# Fitting a helical minibinder to a methionine-rich surface

Methionine is an awkward thing to grip. Its side chain is greasy and flexible, offering plenty of surface to bury but little fixed shape. This site, on an SRPBCC family protein from Acidobacteriota, spreads methionines across strands, loops and a helix, with charged residues among them.

The target sequence: MTSIKTATASLPISAEALYTFLADLSKHRAFLEPAAMSFQGTADAHSYVIEVMGMKMPQELVAKTRTPGQLVSLVPGAKKMFDHELRFEIAAAGAGSTLRLVDEADIPMMMQMMGAEKLLQGQLDTALARIQELAANGGLA

The starting minibinder, 75 residues long: SKEVKRAVNFLKYLANIYLSIESPKERRKARRLLDFVKRMMSEDELDEILKILSELEDSEDEEIVELLMKILLSN

Predicted starting complex, target first:
Amino acid sequence: MTSIKTATASLPISAEALYTFLADLSKHRAFLEPAAMSFQGTADAHSYVIEVMGMKMPQELVAKTRTPGQLVSLVPGAKKMFDHELRFEIAAAGAGSTLRLVDEADIPMMMQMMGAEKLLQGQLDTALARIQELAANGGLA
Amino acid sequence: SKEVKRAVNFLKYLANIYLSIESPKERRKARRLLDFVKRMMSEDELDEILKILSELEDSEDEEIVELLMKILLSN
């Protein structure tokens, strides 16, 4: 089991507003595009396609835990590359909030030999940066 | 083993992508990735994977298992 974590970012929106945005998986299009293609989602699940090493790879994630103002976690659907849990860890910070992404992943050794950990780290860091940008620009409403 | 099960699940995921592709060019890319993954395996890992695949017989997996057996036994 590999734990992949972003830095903790400060956001200029409340923890409750951030949670409300993240708890609705259909809204994740806002920070997954344009890298994510063919995005489709509901409040409880989303799917999309990413390109990795020139190959289009379908992803499907389903909400697991949603704790108001604190946590949204996702797990893969039935057709999964590997078992993992992605956590959006939220905390109040005055009038604003903090956010960290953590992916607890059960990565096959052959994928680790291909550099999967670095790729996942990059994906999480990019998602966090885009969420920060949206929060600063009013795009999470 | 757990590691071999993870490898089987990953191979089935890749095989499913391969079978879903309509473009011959994109299919060739997916095949090259499957071939690359095969080359990263030891003989012991490959034997254990083939054993697990031979025991997986249901309607959902039959086409995927057939493809994987063909690729993994090639050479």

All structures and changes in binding described here were computed, not measured.

At the start, the binder's helix 1 ran from target Met109 past Met81 to the strand around Pro58, while helix 2 lay against target Met55, Met110, Met113 and Met114. Each variant was built on the current lead, the best design up to that point, and compared with it. All mutations were in the binder.

## The methionines under helices 1 and 2

Swapped into the starting design, Phe10Trp, Lys29Gln and Met41Ile impaired predicted binding. Phe10, on helix 1, had nestled among target Met81, Met110 and Met111. Lys29 on helix 2 had grazed target Gly54, and loop residue Met41 had leaned on target Met110. The variant could not be placed reliably. Tryptophan may have been too bulky, though the other mutations could share the blame.

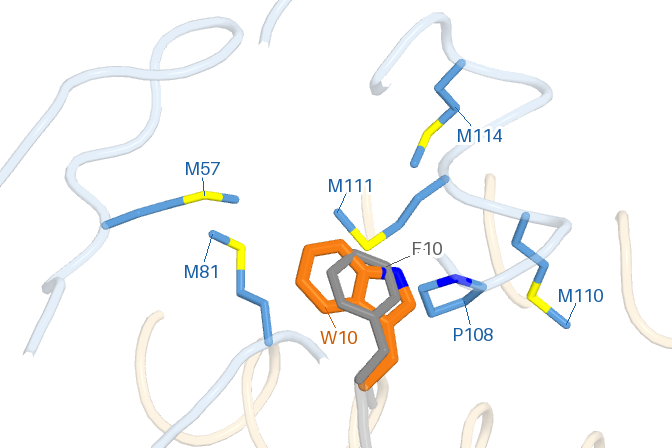
Phe10Trp, with the old side chain in gray, the new one in orange, and target residues including Met81, Met110 and Met111 in blue. These views use one predicted model apiece and draw its polar contacts as dashes; the text goes by what most predictions agree on, which may be fewer bonds.

The Leu33Phe variant was expected to bind more tightly than the starting design. From helix 2, leucine had reached only target Met55, whereas phenylalanine also met Met53, Met57 and Met114. A broad aromatic face suits methionine's polarizable sulfur, which probably explains the gain. Elsewhere, binder Leu14 picked up target Met55 and binder Met40 let go of target Met110. This became the current lead.

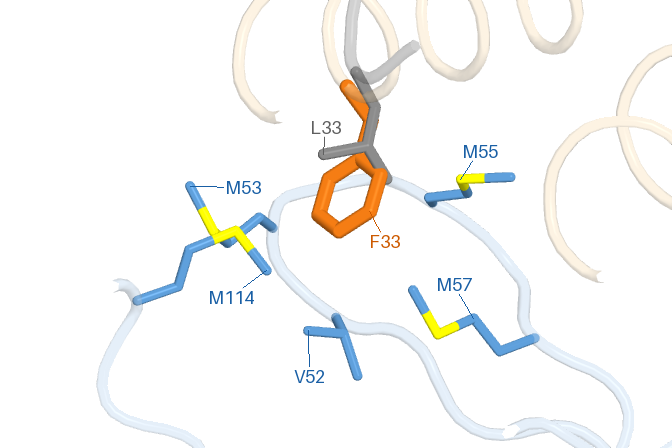
Leu33Phe with target Met53, Met55, Met57 and Met114.

## The charged residues of helix 1

Arg6Phe and Glu26Met were evaluated together, and the prediction was strongly unfavorable. Arg6, on helix 1, had rested against target Asp106 and Pro108, forming a salt bridge with the aspartate. Glu26, on helix 2, had only brushed target Gly54 and Lys56. Both charges gave way to hydrophobic groups, and no dependable structure emerged to show which mattered.

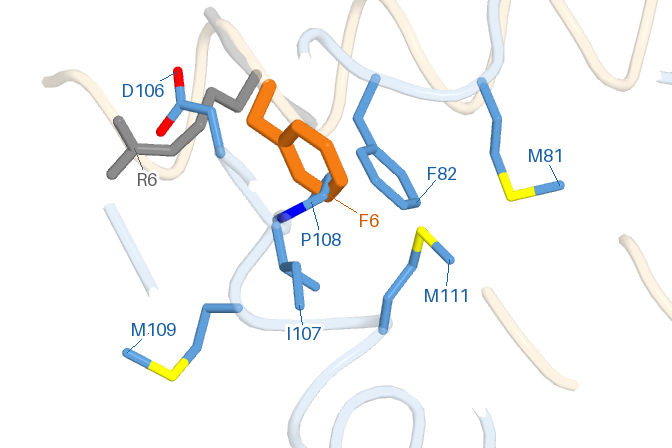
Arg6Phe overlaid on the earlier design's pose, near target Asp106, Ile107 and Pro108.

Lys12Ile roughly matched the current lead in predicted binding. Neither side chain at this helix 1 position kept a lasting contact with the target, which probably explains the indifference. Binder Phe10 lost a contact with target Pro108 at no evident cost, and the mutation was not kept.

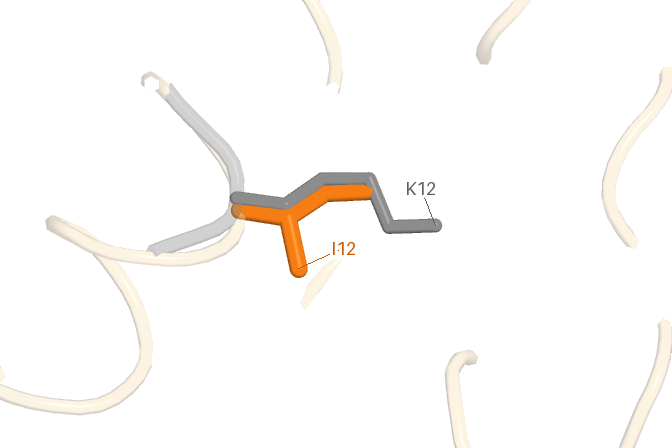
Lys12Ile, with no target residue near enough to be drawn.

When it came to Arg6Tyr alone, predicted binding got worse. Tyrosine still lay against target Asp106 and Pro108, but its neutral side chain could not form the salt bridge. An aromatic ring here apparently offered too little in exchange for the charge pair.

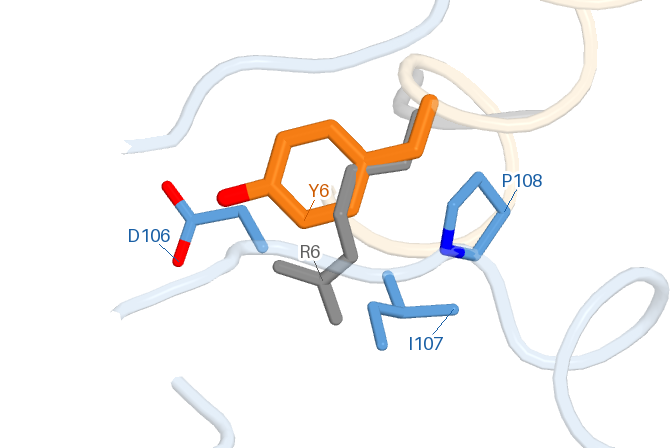
Arg6Tyr beside target Asp106, Ile107 and Pro108.

## The aromatic residues and their neighbors

Here is what Ala7Ile, Phe33Ile and Met40Val did: they lowered predicted affinity. Ile7 on helix 1 touched target Met110 as alanine had, and position 40 on helix 2 shifted from target Met113 to Met110. Ile33 held only target Met55, giving up Met53, Met57 and Met114. Binder Phe10, Tyr13 and Leu14 also lost contacts, although Lys29 gained a hydrogen bond to the backbone of target Gly54. Losing the ring is a plausible cause, given leucine's similarly short reach, but it was not isolated here.

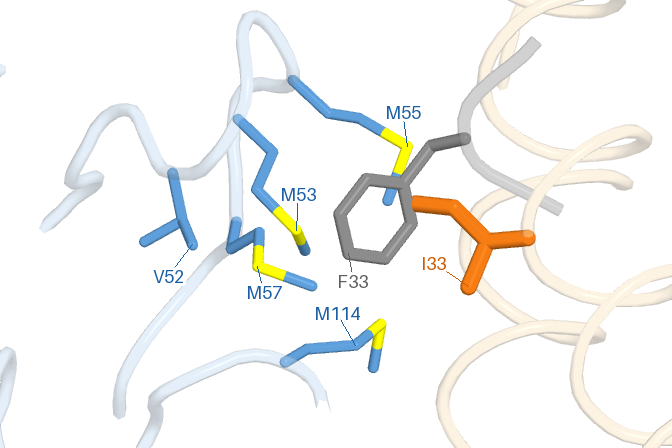
Phe33Ile with target Met53, Met55, Met57 and Met114.

Introduced into the current lead, Phe10Trp, Ala30Asp and Ile49Leu weakened computed binding. Phe10 had sat among target Met81, Pro108, Met110 and Met111, Ala30 on helix 2 had faced target Met55, and Ile49 on helix 3 had skimmed target Met110. The new binding geometry was uncertain. An oversized ring or a carboxylate pressed against methionine could each have been responsible.

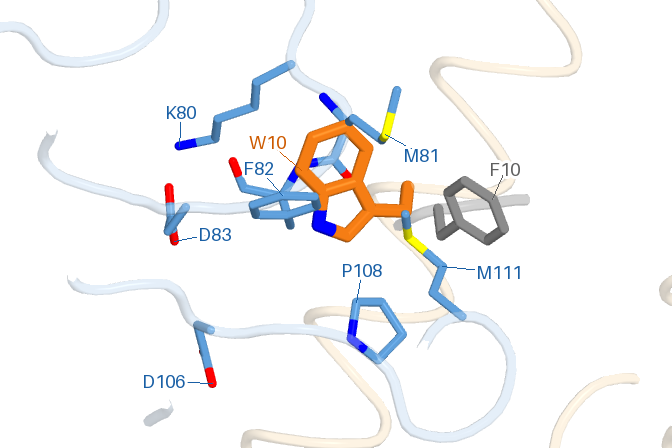
Phe10Trp superimposed on the earlier pose, with target Met81, Pro108 and Met111.

The variant with Glu3Asp, Phe10Lys and Tyr13Phe was expected to bind far more weakly. Along helix 1, Glu3 had hydrogen-bonded to the backbone of target Met109, and Tyr13 to target Gln59 and the backbone of Pro58. The mutations shortened the glutamate, removed the tyrosine hydroxyl and put a charge in Phe10's greasy niche. Any of these might have hurt, and there was no trustworthy complex to inspect.

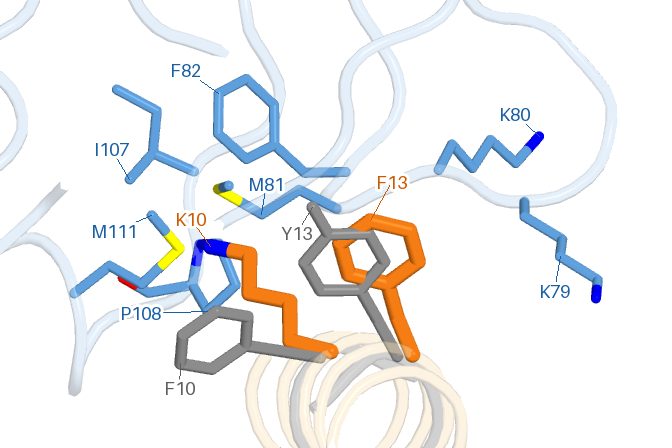
Phe10Lys and Tyr13Phe overlaid on the earlier pose, near target Lys79, Lys80, Met81 and Met111.

For Arg6Tyr, Tyr13Phe and Glu26Val, the computed verdict was strongly unfavorable. The model did not settle on a convincing placement. Arg6Tyr had already been costly alone, so the larger drop suggests a further penalty, either from losing the Tyr13 hydroxyl near target Pro58 and Gln59 or from putting valine near target Gly54 and Lys56.

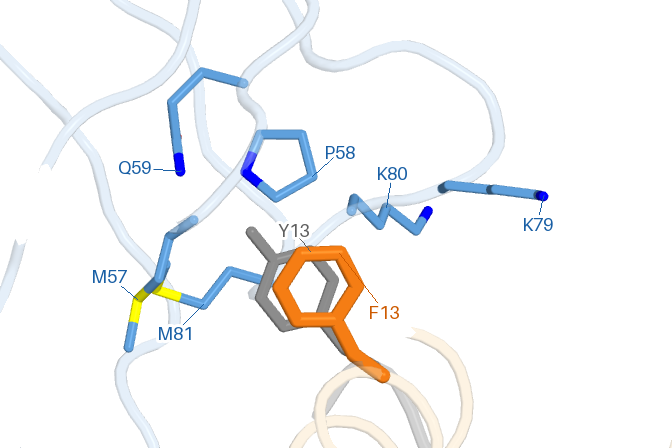
Tyr13Phe laid onto the earlier pose, with target Pro58, Gln59, Lys80 and Met81.

## Along the strand from target Met55 to Pro58

Ile17Val, Ser20Asp and Glu26Asn stood about level with the current lead in predicted binding. On helix 1, the smaller Val17 kept target Met55 and Pro58 but no longer reached Met57. Position 20 had no persistent partner before or after, Asn26 gave up glutamate's faint contacts, and binder Phe10 slipped off target Pro108. These losses seemed tolerable, but the current lead stayed unchanged.

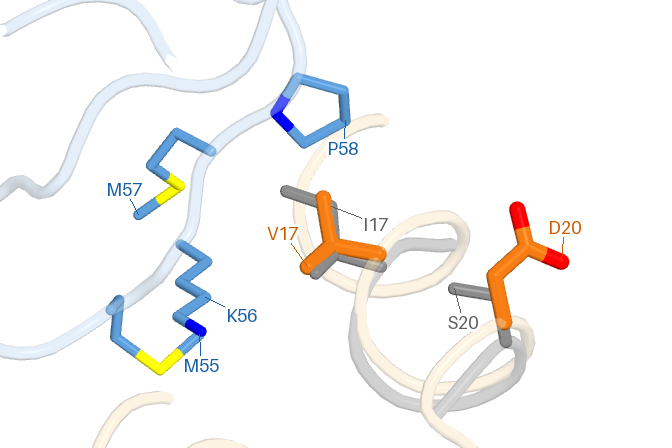
Ile17Val and Ser20Asp with target Met55, Lys56, Met57 and Pro58.

As for Ile17Lys, Glu26Arg and Phe33Tyr, modelled binding got much worse. With no reliable structure, the reasons remain inferences. Lysine brought a charge to where Ile17 had covered target Met55, Met57 and Pro58, arginine may have been repelled by target Lys56, and tyrosine added a hydroxyl among methionines that make poor hydrogen-bond partners.

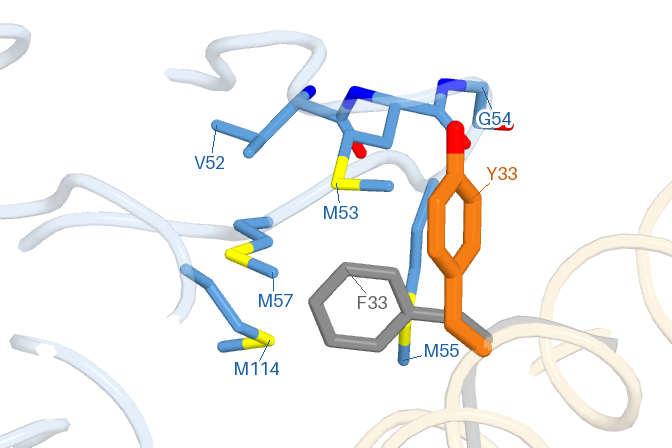
Phe33Tyr overlaid on the earlier pose, among target Met53, Gly54, Met55, Met57 and Met114.

The effect of Glu3Asp, Ala7Pro and Phe33Tyr was to lower predicted affinity sharply. Again the bound arrangement was unresolved. Proline lacks the backbone amide hydrogen that a helix relies on, so it may have distorted helix 1 beside target Met110. The shorter Asp3 might also have missed target Met109, and the Tyr33 hydroxyl remained a suspect.

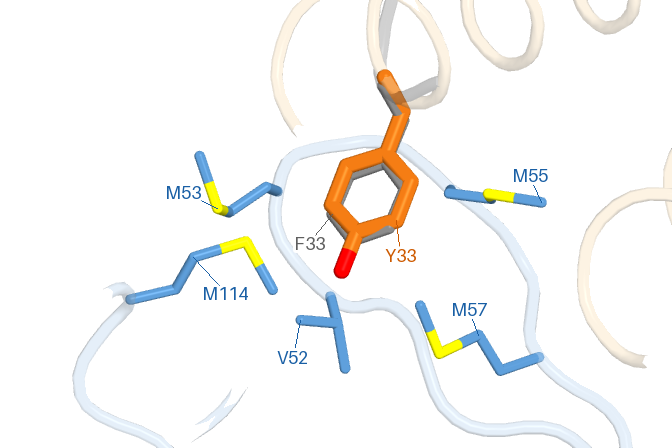
Phe33Tyr superimposed on the earlier pose, with target Val52, Met53, Met55, Met57 and Met114.

Swapped into the current lead, Ile17Val and Phe36Lys boosted predicted binding. Val17 again kept target Met55 and Pro58 while releasing Met57. On helix 2, Phe36 had touched target Met53 and Met114, and lysine retained only Met114. These contacts do not explain the gain. Ile17Val had earlier been part of a neutral set, which hints at a role for Lys36 without establishing one. Both mutations were carried forward.

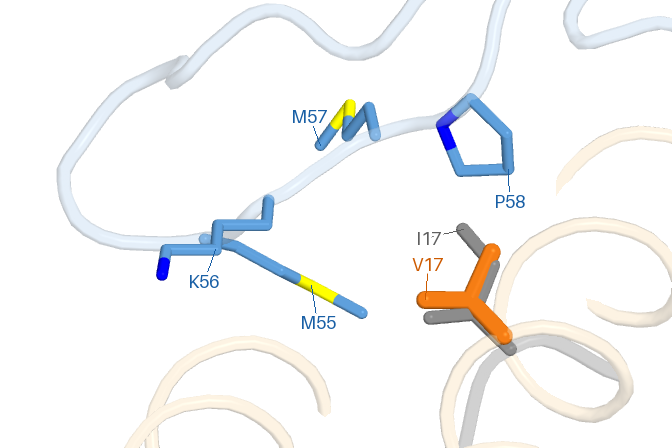
Ile17Val beside target Met55, Met57 and Pro58.

## The rim and the flanks of the site

The variant with Asn16Asp and Ser54Lys was expected to bind about as tightly as the current lead. Asp16, on helix 1, turned a glancing contact with target Lys79 into a salt bridge, while binder position 54, on helix 3, remained without a stable partner. Exposed charge pairs often barely repay the cost of shedding water, which may have applied here. Neither mutation was kept.

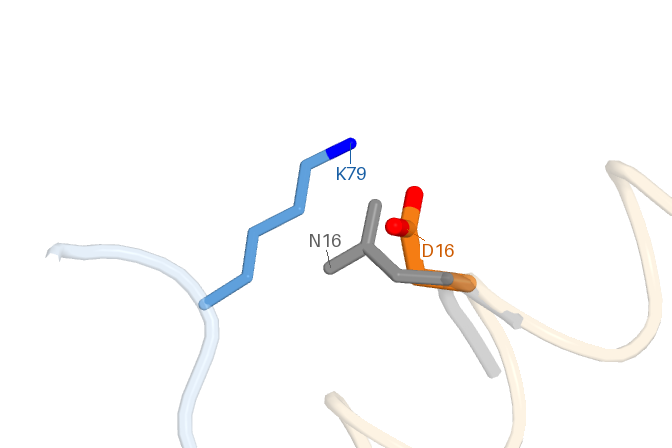
Asn16Asp with target Lys79.

Ala7Leu, Ile21Thr and Ala30Val were assessed together, and the prediction was favorable. Leu7 settled against target Met110, which alanine had only grazed in the current lead. Val30 presented a larger side chain to target Met55, and loop position 21 stayed out of steady contact.

The surrounding interface shifted too. Binder Leu14 gained target Met57, Asn16 gained target Lys79, and Lys29 hydrogen-bonded to the backbone of target Gly54. Meanwhile, binder Phe10, Val17 and Phe33 lost target Met110, Met55 and Met57, respectively. Fuller packing where the alanines had been may have outweighed those losses. All three mutations joined the current lead.

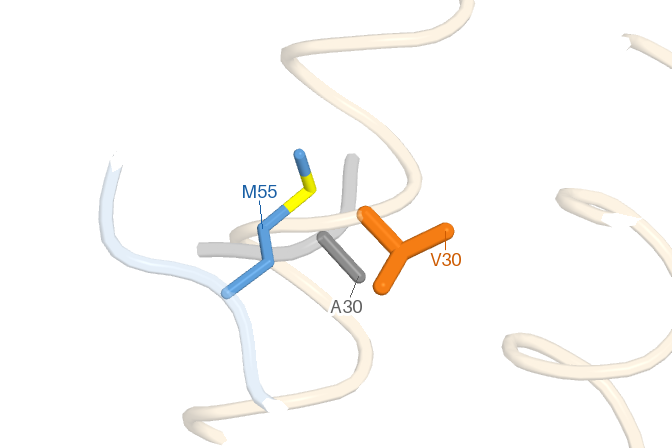
Ala30Val with target Met55.

Val17Glu with Lys29Phe fell far short of the current lead in predicted binding. Val17 had rested on target Pro58, and Lys29 had supplied the hydrogen bond to target Gly54. No credible complex was obtained. A carboxylate would probably sit badly against proline's nonpolar ring, and a phenylalanine side chain cannot donate a hydrogen bond as lysine can.

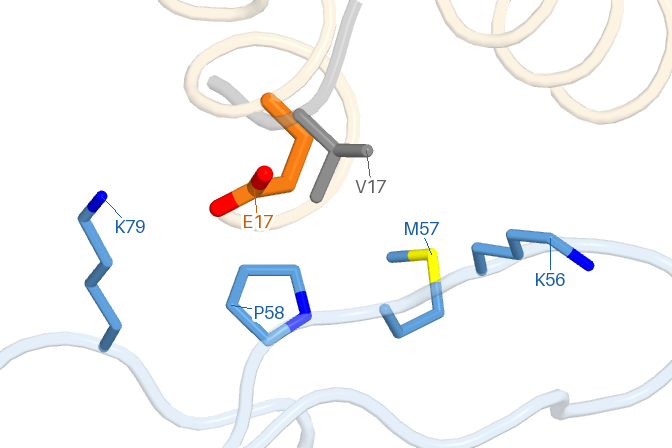
Val17Glu with target Lys56, Met57, Pro58 and Lys79.

When it came to Arg6Leu, Glu26Gln and Val37Leu, predicted binding got better. Leu6 stayed against target Asp106 and Pro108 without the salt bridge, and binder Lys2 paired with Asp106 instead. Glu26 had simply touched target Lys56, whereas Gln26 also reached Met55 and hydrogen-bonded to the Lys56 backbone, plausibly through its amide donor. Leu37, on helix 2, kept valine's contact with target Met110. Binder Asn9 also gained hydrogen bonds to the backbone of target Lys80 and Met81.

The replacement salt bridge may explain why losing arginine was tolerated here but not in Arg6Tyr, though no single mutation can take the credit. All three were kept.

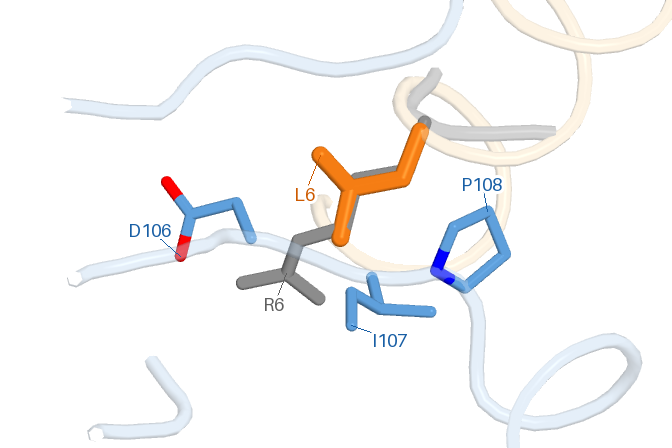
Arg6Leu beside target Asp106, Ile107 and Pro108.

## The interface as a whole

That variant was the best overall and was predicted to bind far better than the starting design, with a confidently modelled interface. It carried Arg6Leu, Ala7Leu, Ile17Val, Ile21Thr, Glu26Gln, Ala30Val, Leu33Phe, Phe36Lys and Val37Leu.

Its sequence: SKEVKLLVNFLKYLANVYLSTESPKQRRKVRRFLDKLKRMMSEDELDEILKILSELEDSEDEEIVELLMKILLSN

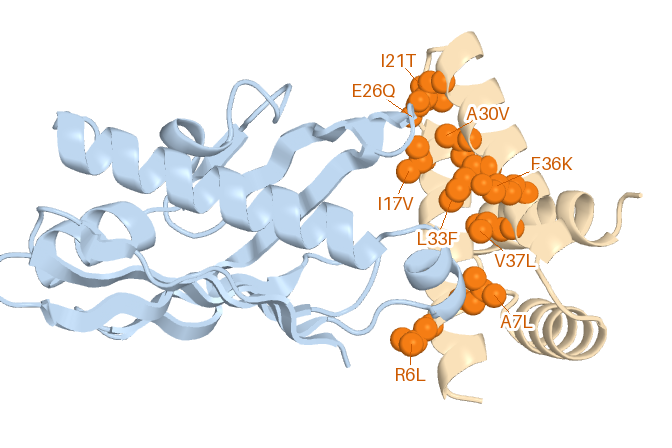
The whole final complex, with the target in pale blue, the binder in pale orange and side chains that differ from the start as orange spheres.

The predictions favor a binder that covers this target's methionines with well-sized nonpolar side chains. The clearest case is phenylalanine at binder position 33, the only gain traced to a single mutation, which ended up against target Met53, Met55, Met111 and Met114. Binder Phe10 and Tyr13 stayed in every lead, finishing against target Met81 with the tyrosine also hydrogen-bonded to the Pro58 backbone. Around these rings, combined mutations support leucine at 7 and 37 for target Met110, valine at 30 for target Met55, and valine or isoleucine at 17 for target Pro58.

At the edges, the predictions favor polar groups that reach the target's backbone, as binder Glu3, Asn9, Gln26 and Lys29 did, along with a positive partner for target Asp106. Binder position 36 did not need a ring, and variants altering 12, 16, 20 and 54 made little difference.

They disfavor aromatic rings at binder position 6 and aliphatic side chains at 33. More tentatively, since these mutations always came with others, they argue against charges at 10, 17 or 30, tryptophan at 10, proline at 7, shortening Glu3, removing the hydroxyl at 13 and adding one at 33.